# Side-chain replacements in a minibinder against a DUF4189 protein

The target was a DUF4189 domain-containing protein from Pasteurellaceae.

Target sequence: MYNSAPPQGGYSNAQVGPPVGSDYYAAIAINKATGDWGWSSGFVGESAAIMDARLHCEKAERGECEGAATQLNGCLAMASSKDKKGNWTYFFSRSGICGTVEQEALLNCQASKAKNCQIEIRQLDAHYKYYMYQ

Starting binder sequence: NKDKEQLLKIAKKGEELGKKGFKMLKKIAKKIENEDARKELLQLSEEGEKNMEAGYRYLEHKIKVIFKKL

All structures and outcomes described here came from computed predictions of the interface, not from measurements.

## 1. K50R

The K50R variant was predicted to bind better than the starting design and became the parent, the design on which further replacements were made. The start had no reliable binding pose. R50, on the binder's second helix, hydrogen-bonded to the backbone of target S41 and G42 and lay against target F43 and K129. Its broad guanidinium group probably offered enough hydrogen bonding to outweigh the nearby positive charge of K129.

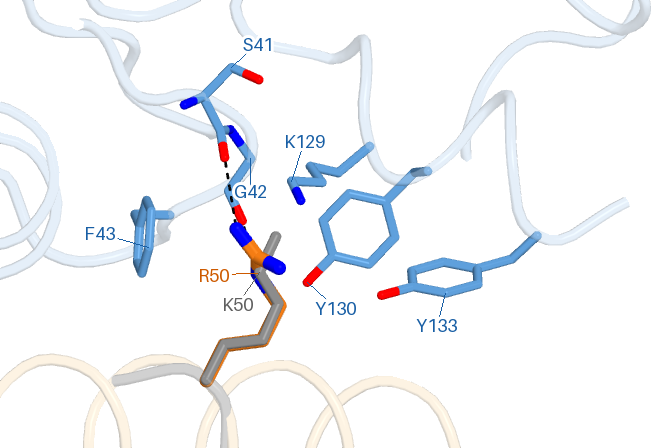
K50R near target S41, G42, F43 and K129, with the old side chain gray, the new one orange and target residues blue. Only one of the repeated predictions is pictured each time, with dashes for its possible hydrogen bonds; the text counts only contacts that most of the models share.

## 2. N51D

The N51D variant was predicted to associate far more readily than the parent and was carried forward. On the second helix, N51 had rested only against target A48. D51 also met target F43 and V44 and hydrogen-bonded to the backbone of V44 and G45, whose amide groups plausibly preferred a charged acceptor. Binder R50 gained a bond to the target Y130 backbone and escaped the close charge of K129, while binder E53 settled against target M132 and Y133.

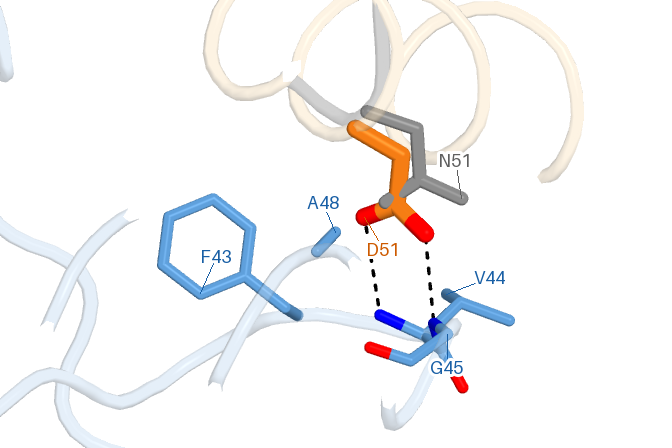
N51D beside target F43, V44, G45 and A48.

## 3. E15V + E53R

Introduced into the binder, E15V + E53R severely compromised the predicted affinity, and the parent stood. E15, on the first helix, had hydrogen-bonded to target Y133, and E53, on the second, had leaned on target M132 and Y133. Neither new residue held a steady contact. Releasing this patch probably mattered, although the effects of the two replacements could not be separated.

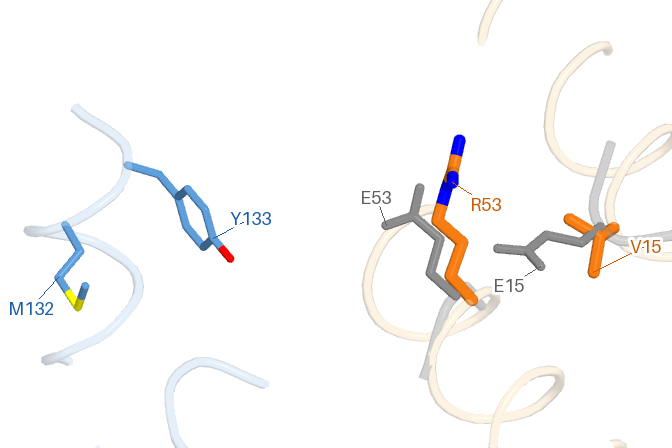
E15V + E53R with target M132 and Y133.

## 4. D51L

The D51L variant was dropped, with far worse predicted binding. No dependable pose remained. Leucine, though similar in shape to aspartate, could not accept hydrogen bonds from the backbone of target V44 and G45, suggesting that nonpolar contact alone was insufficient here.

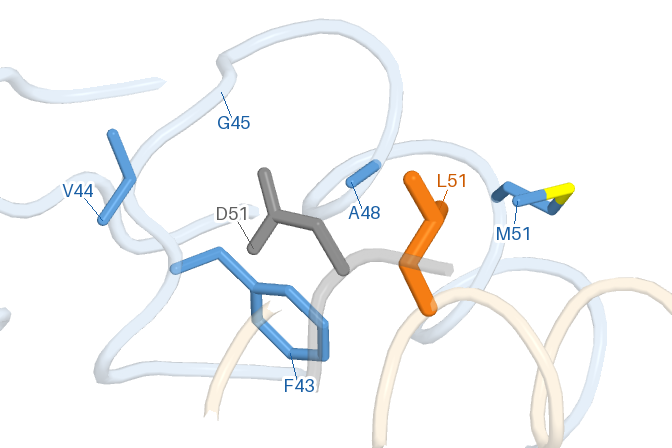
D51L with target F43, V44, G45 and A48.

## 5. E15F + R50L

The E15F + R50L variant was expected to associate far less readily than the parent and was discarded. It could not be placed reliably on the target. Both new side chains were nonpolar, unable to reproduce the hydrogen bonding of binder E15 to target Y133 or of binder R50 to the target backbone at S41, G42 and Y130. Either loss could have been responsible.

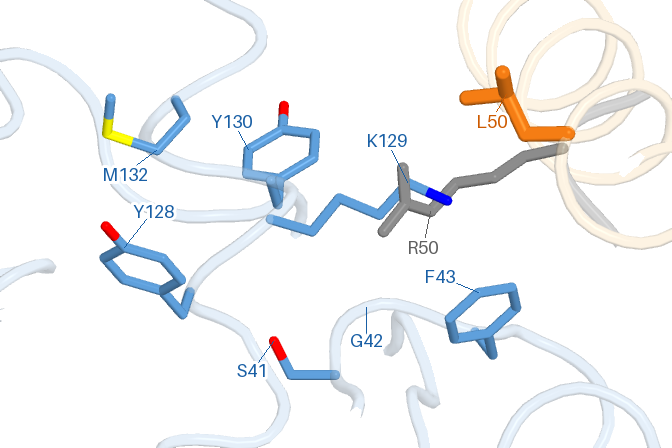
R50L among target S41, G42, F43, K129 and Y130.

## 6. E47L + K62H

Placed in the second helix, E47L + K62H greatly weakened the computed affinity and was rejected. Binder E47 had hydrogen-bonded to target S22 and Y24 and touched V44, while binder K62 had formed salt bridges with target E58 and E64, despite the like charge of nearby R54. The variant had no convincing pose, perhaps because polar contacts were disrupted at both ends of the interface.

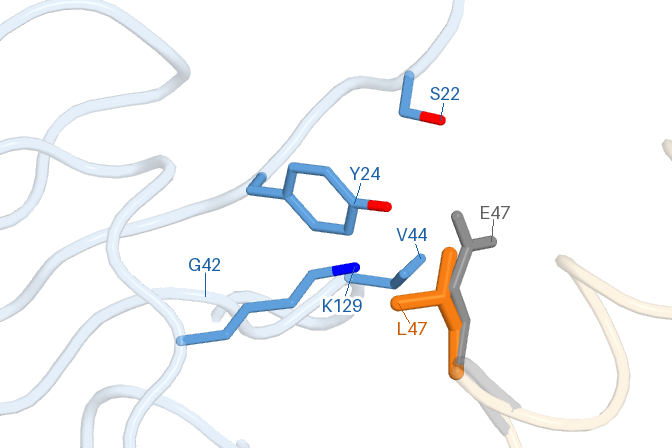
E47L, laid onto the parent's pose, near target S22, Y24 and V44.

## 7. L25I

The L25I variant brought no clear gain or loss in predicted binding, so the parent was retained. Neither side chain at this first-helix position made lasting contact with the target, which probably explained why exchanging one hydrophobic isomer for another mattered little.

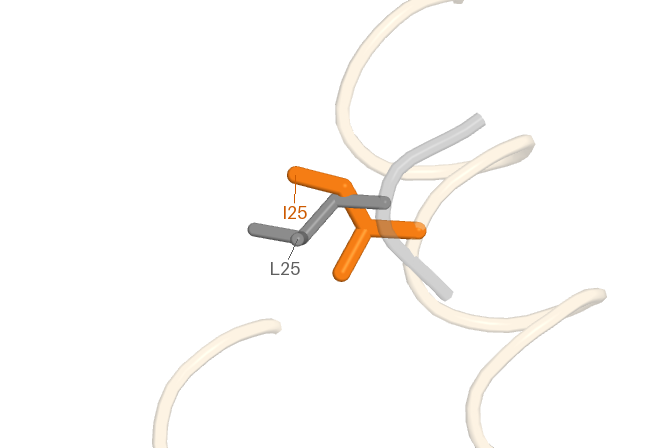
L25I, with no target residue close enough to be drawn.

## 8. E33P + G55M

The E33P + G55M variant was predicted to associate more readily than the parent and succeeded it. G55, on the second helix, had only grazed target M51, whereas methionine nestled against target A48 and M51. Binder E53 meanwhile lost contact with target Y133. The added hydrophobic packing was the likelier cause, since binder loop position 33 had no steady target contact before or after, but proline could have helped by stiffening the loop.

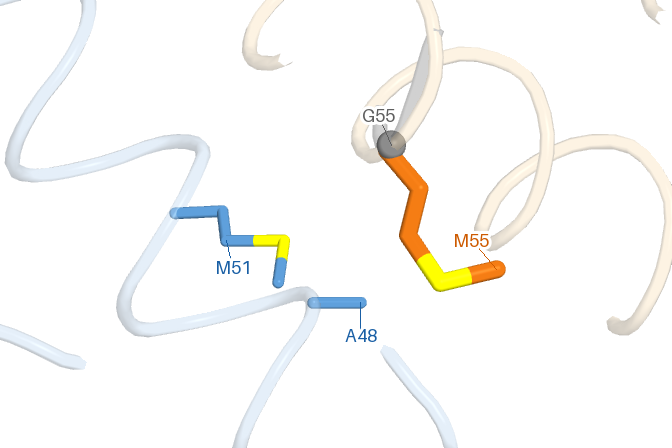
G55M beside target A48 and M51.

## 9. E47L + A54V

Introduced into the second helix, E47L + A54V sharply reduced the modelled affinity and was not kept. L47 still lay against target Y24 and V44 but lacked the hydrogen bond to Y24. V54, like alanine, contacted target F43 and D52. Binder R50, though unchanged, lost its hold on target S41, G42 and F43, suggesting that the missing bond, the added bulk or both had shifted the helix.

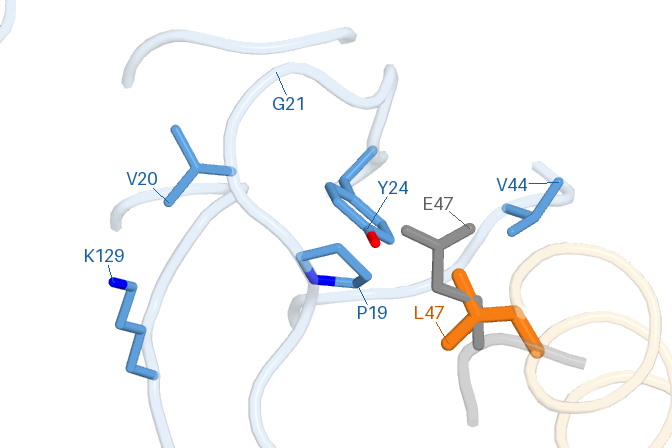
E47L near target Y24, V44 and K129.

## 10. E40R + R50K

The E40R + R50K variant was set aside, being predicted to bind far worse. On the second helix, E40 had made no steady contact, and R40 merely brushed target V20 and G21. K50 lost arginine's hydrogen bonds to the backbone of target S41, G42 and Y130 and only skimmed F43 and K129. Positive charge alone therefore seemed inadequate at position 50, although E40R may have contributed.

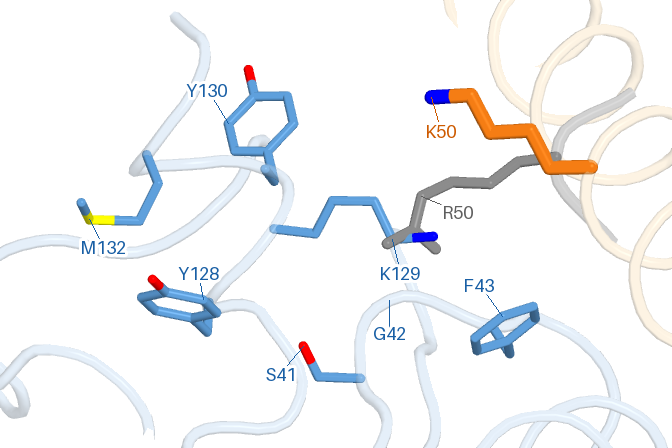
R50K among target S41, G42, F43, K129 and Y130.

## 11. A54I

The A54I variant was computed to associate far less readily than the parent and was abandoned. Alanine had fitted against target F43 and D52, but with isoleucine no reliable pose emerged. The helix probably approached the target too closely here to admit a large branched side chain, a reading also consistent with the variant containing A54V.

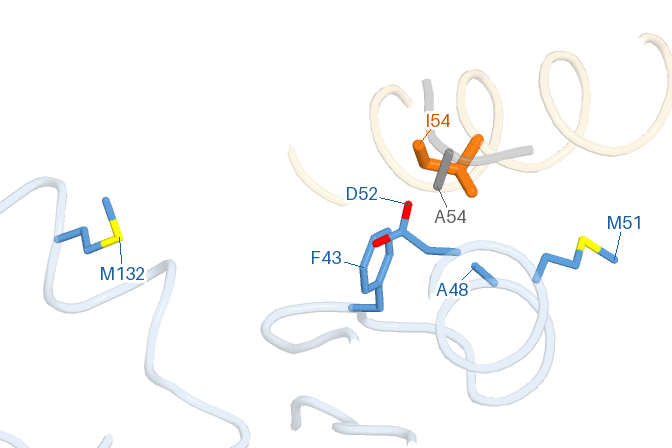
A54I with target F43, M51 and D52.

## 12. D51A

Made alone, D51A severely compromised the predicted affinity, leaving the parent in place. Alanine made only glancing contact with target F43, V44 and A48 and lost the backbone hydrogen bonds to V44 and G45. A new salt bridge between binder E47 and target K129 did not compensate. As with leucine, the missing carboxylate was the probable cause.

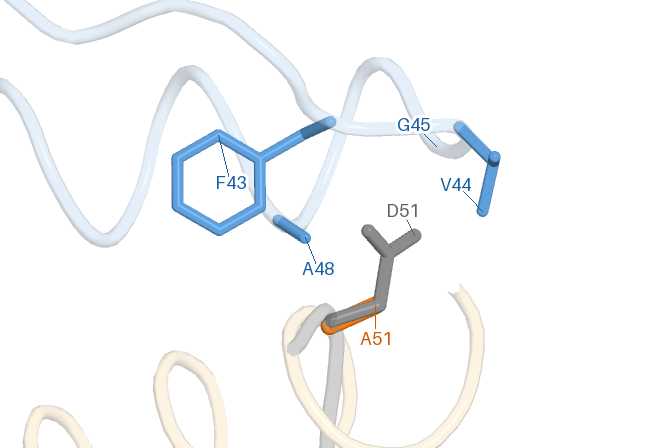
D51A beside target F43, V44, G45 and A48.

## 13. R57M + H61R

The R57M + H61R variant was dropped, as it was expected to bind worse. On the second helix, R57 had lain against target M132 and hydrogen-bonded to its backbone; methionine met target L55 instead. Binder H61 had contacted target L55 and hydrogen-bonded to E58; arginine stayed against L55 and bonded to its backbone. The new contacts with L55 apparently did not repay the loss of those with M132 and E58.

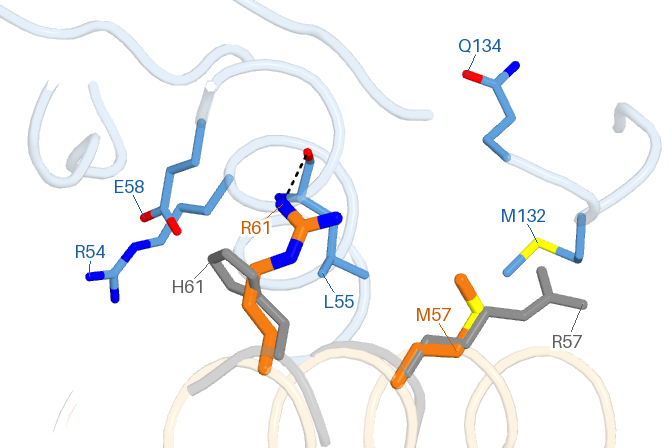
R57M + H61R with target L55, E58 and M132.

## 14. R50K + D51N

The R50K + D51N variant was predicted to associate far less readily than the parent and was discarded. It restored two starting residues. K50 bonded to the backbone of target S41 and G42 but no longer reached Y130, K129 or M132. N51 retained only target A48, which binder M55 ceased to touch. Even conservative replacements thus seemed unable to reproduce the full grip on the target backbone.

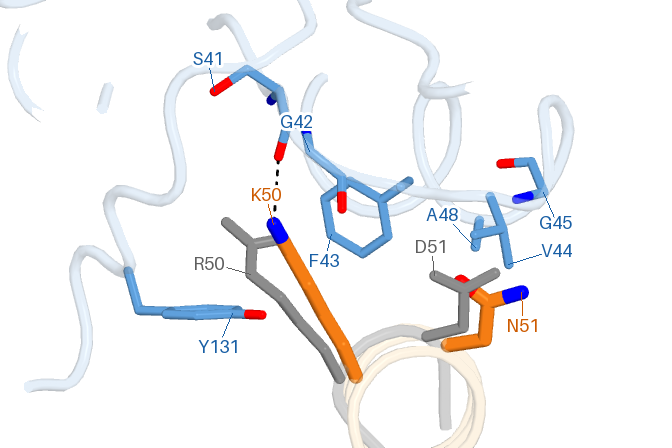
R50K + D51N along target S41, G42, F43, V44 and G45.

## 15. Q43S + Y58H

Introduced into the second helix, Q43S + Y58H greatly lowered the computed affinity and was rejected. Q43 had hydrogen-bonded to target Y24 and the V20 backbone, whereas serine scarcely reached S22 and Y24. Binder Y58 had covered target M51, R54 and L55 and hydrogen-bonded to R54, whereas histidine met only M51. Binder R50 also parted from target K129. Both replacements appeared too short, but their shares of the loss were unknown.

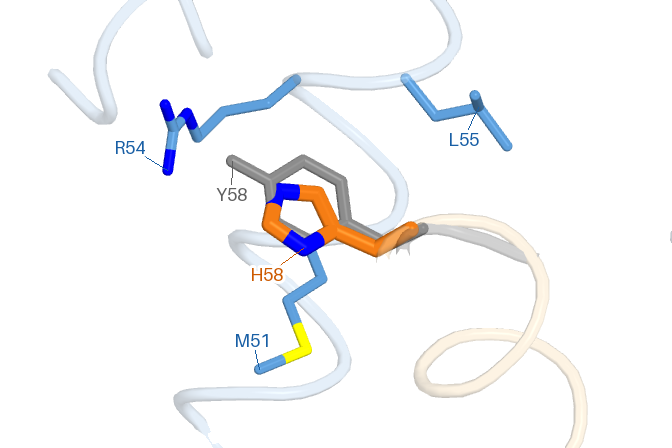
Y58H beside target M51, R54 and L55.

## 16. E47D + E53V

The E47D + E53V variant was kept, with better predicted binding. D47 preserved the hydrogen bond to target Y24 and the packing against Y24 and V44, and added a salt bridge to target K129. V53 rested on target M132 as glutamate had, and binder Q43 gained contact with target P19. The benefit may have come from the new ion pair, a nonpolar partner for M132, or both.

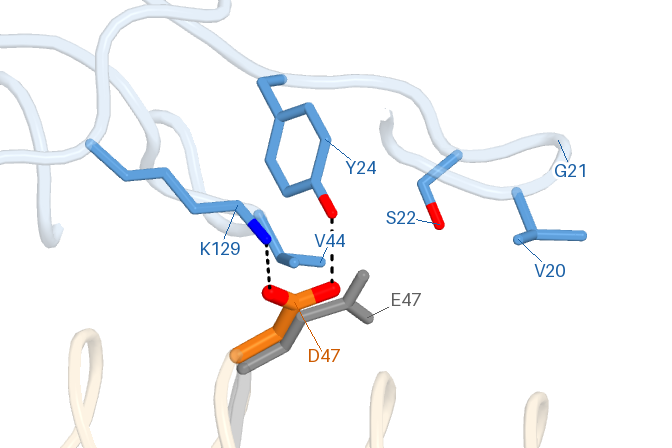
E47D near target S22, Y24, V44 and K129.

## The resulting design and the target's preferences

The best design combined E33P + E47D + K50R + N51D + E53V + G55M. It had a confidently modelled interface and was predicted to bind far better than the start.

Final binder sequence: NKDKEQLLKIAKKGEELGKKGFKMLKKIAKKIPNEDARKELLQLSEDGERDMVAMYRYLEHKIKVIFKKL

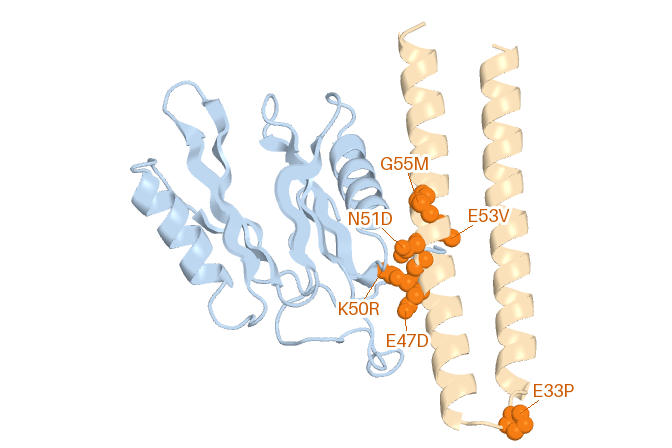
The final complex, with the target pale blue, the binder pale orange and side chains that differ from the start as orange spheres.

The predictions favored an interface carried by the binder's second helix and centered on R50 and D51, each supported by a single replacement. Arginine donated hydrogen bonds to the target backbone at S41, G42 and Y130, and aspartate accepted them at V44 and G45. One turn along, binder position 54 appeared to need a small side chain such as alanine against target F43 and D52.

The other preferences rested on paired replacements and were less certain. They included an acid at binder position 47, preferably aspartate, for target Y24 and K129, valine at 53 against target M132, and methionine at 55 over target A48 and M51. The predictions also favored retaining binder Q43, R57, Y58, H61 and K62, whose polar groups reached partners around this core. Above all, they argued against removing the carboxylate at 51 or placing a bulky branched residue at 54, and they disfavored every variant that exchanged arginine at 50 for lysine or leucine or put leucine at 47.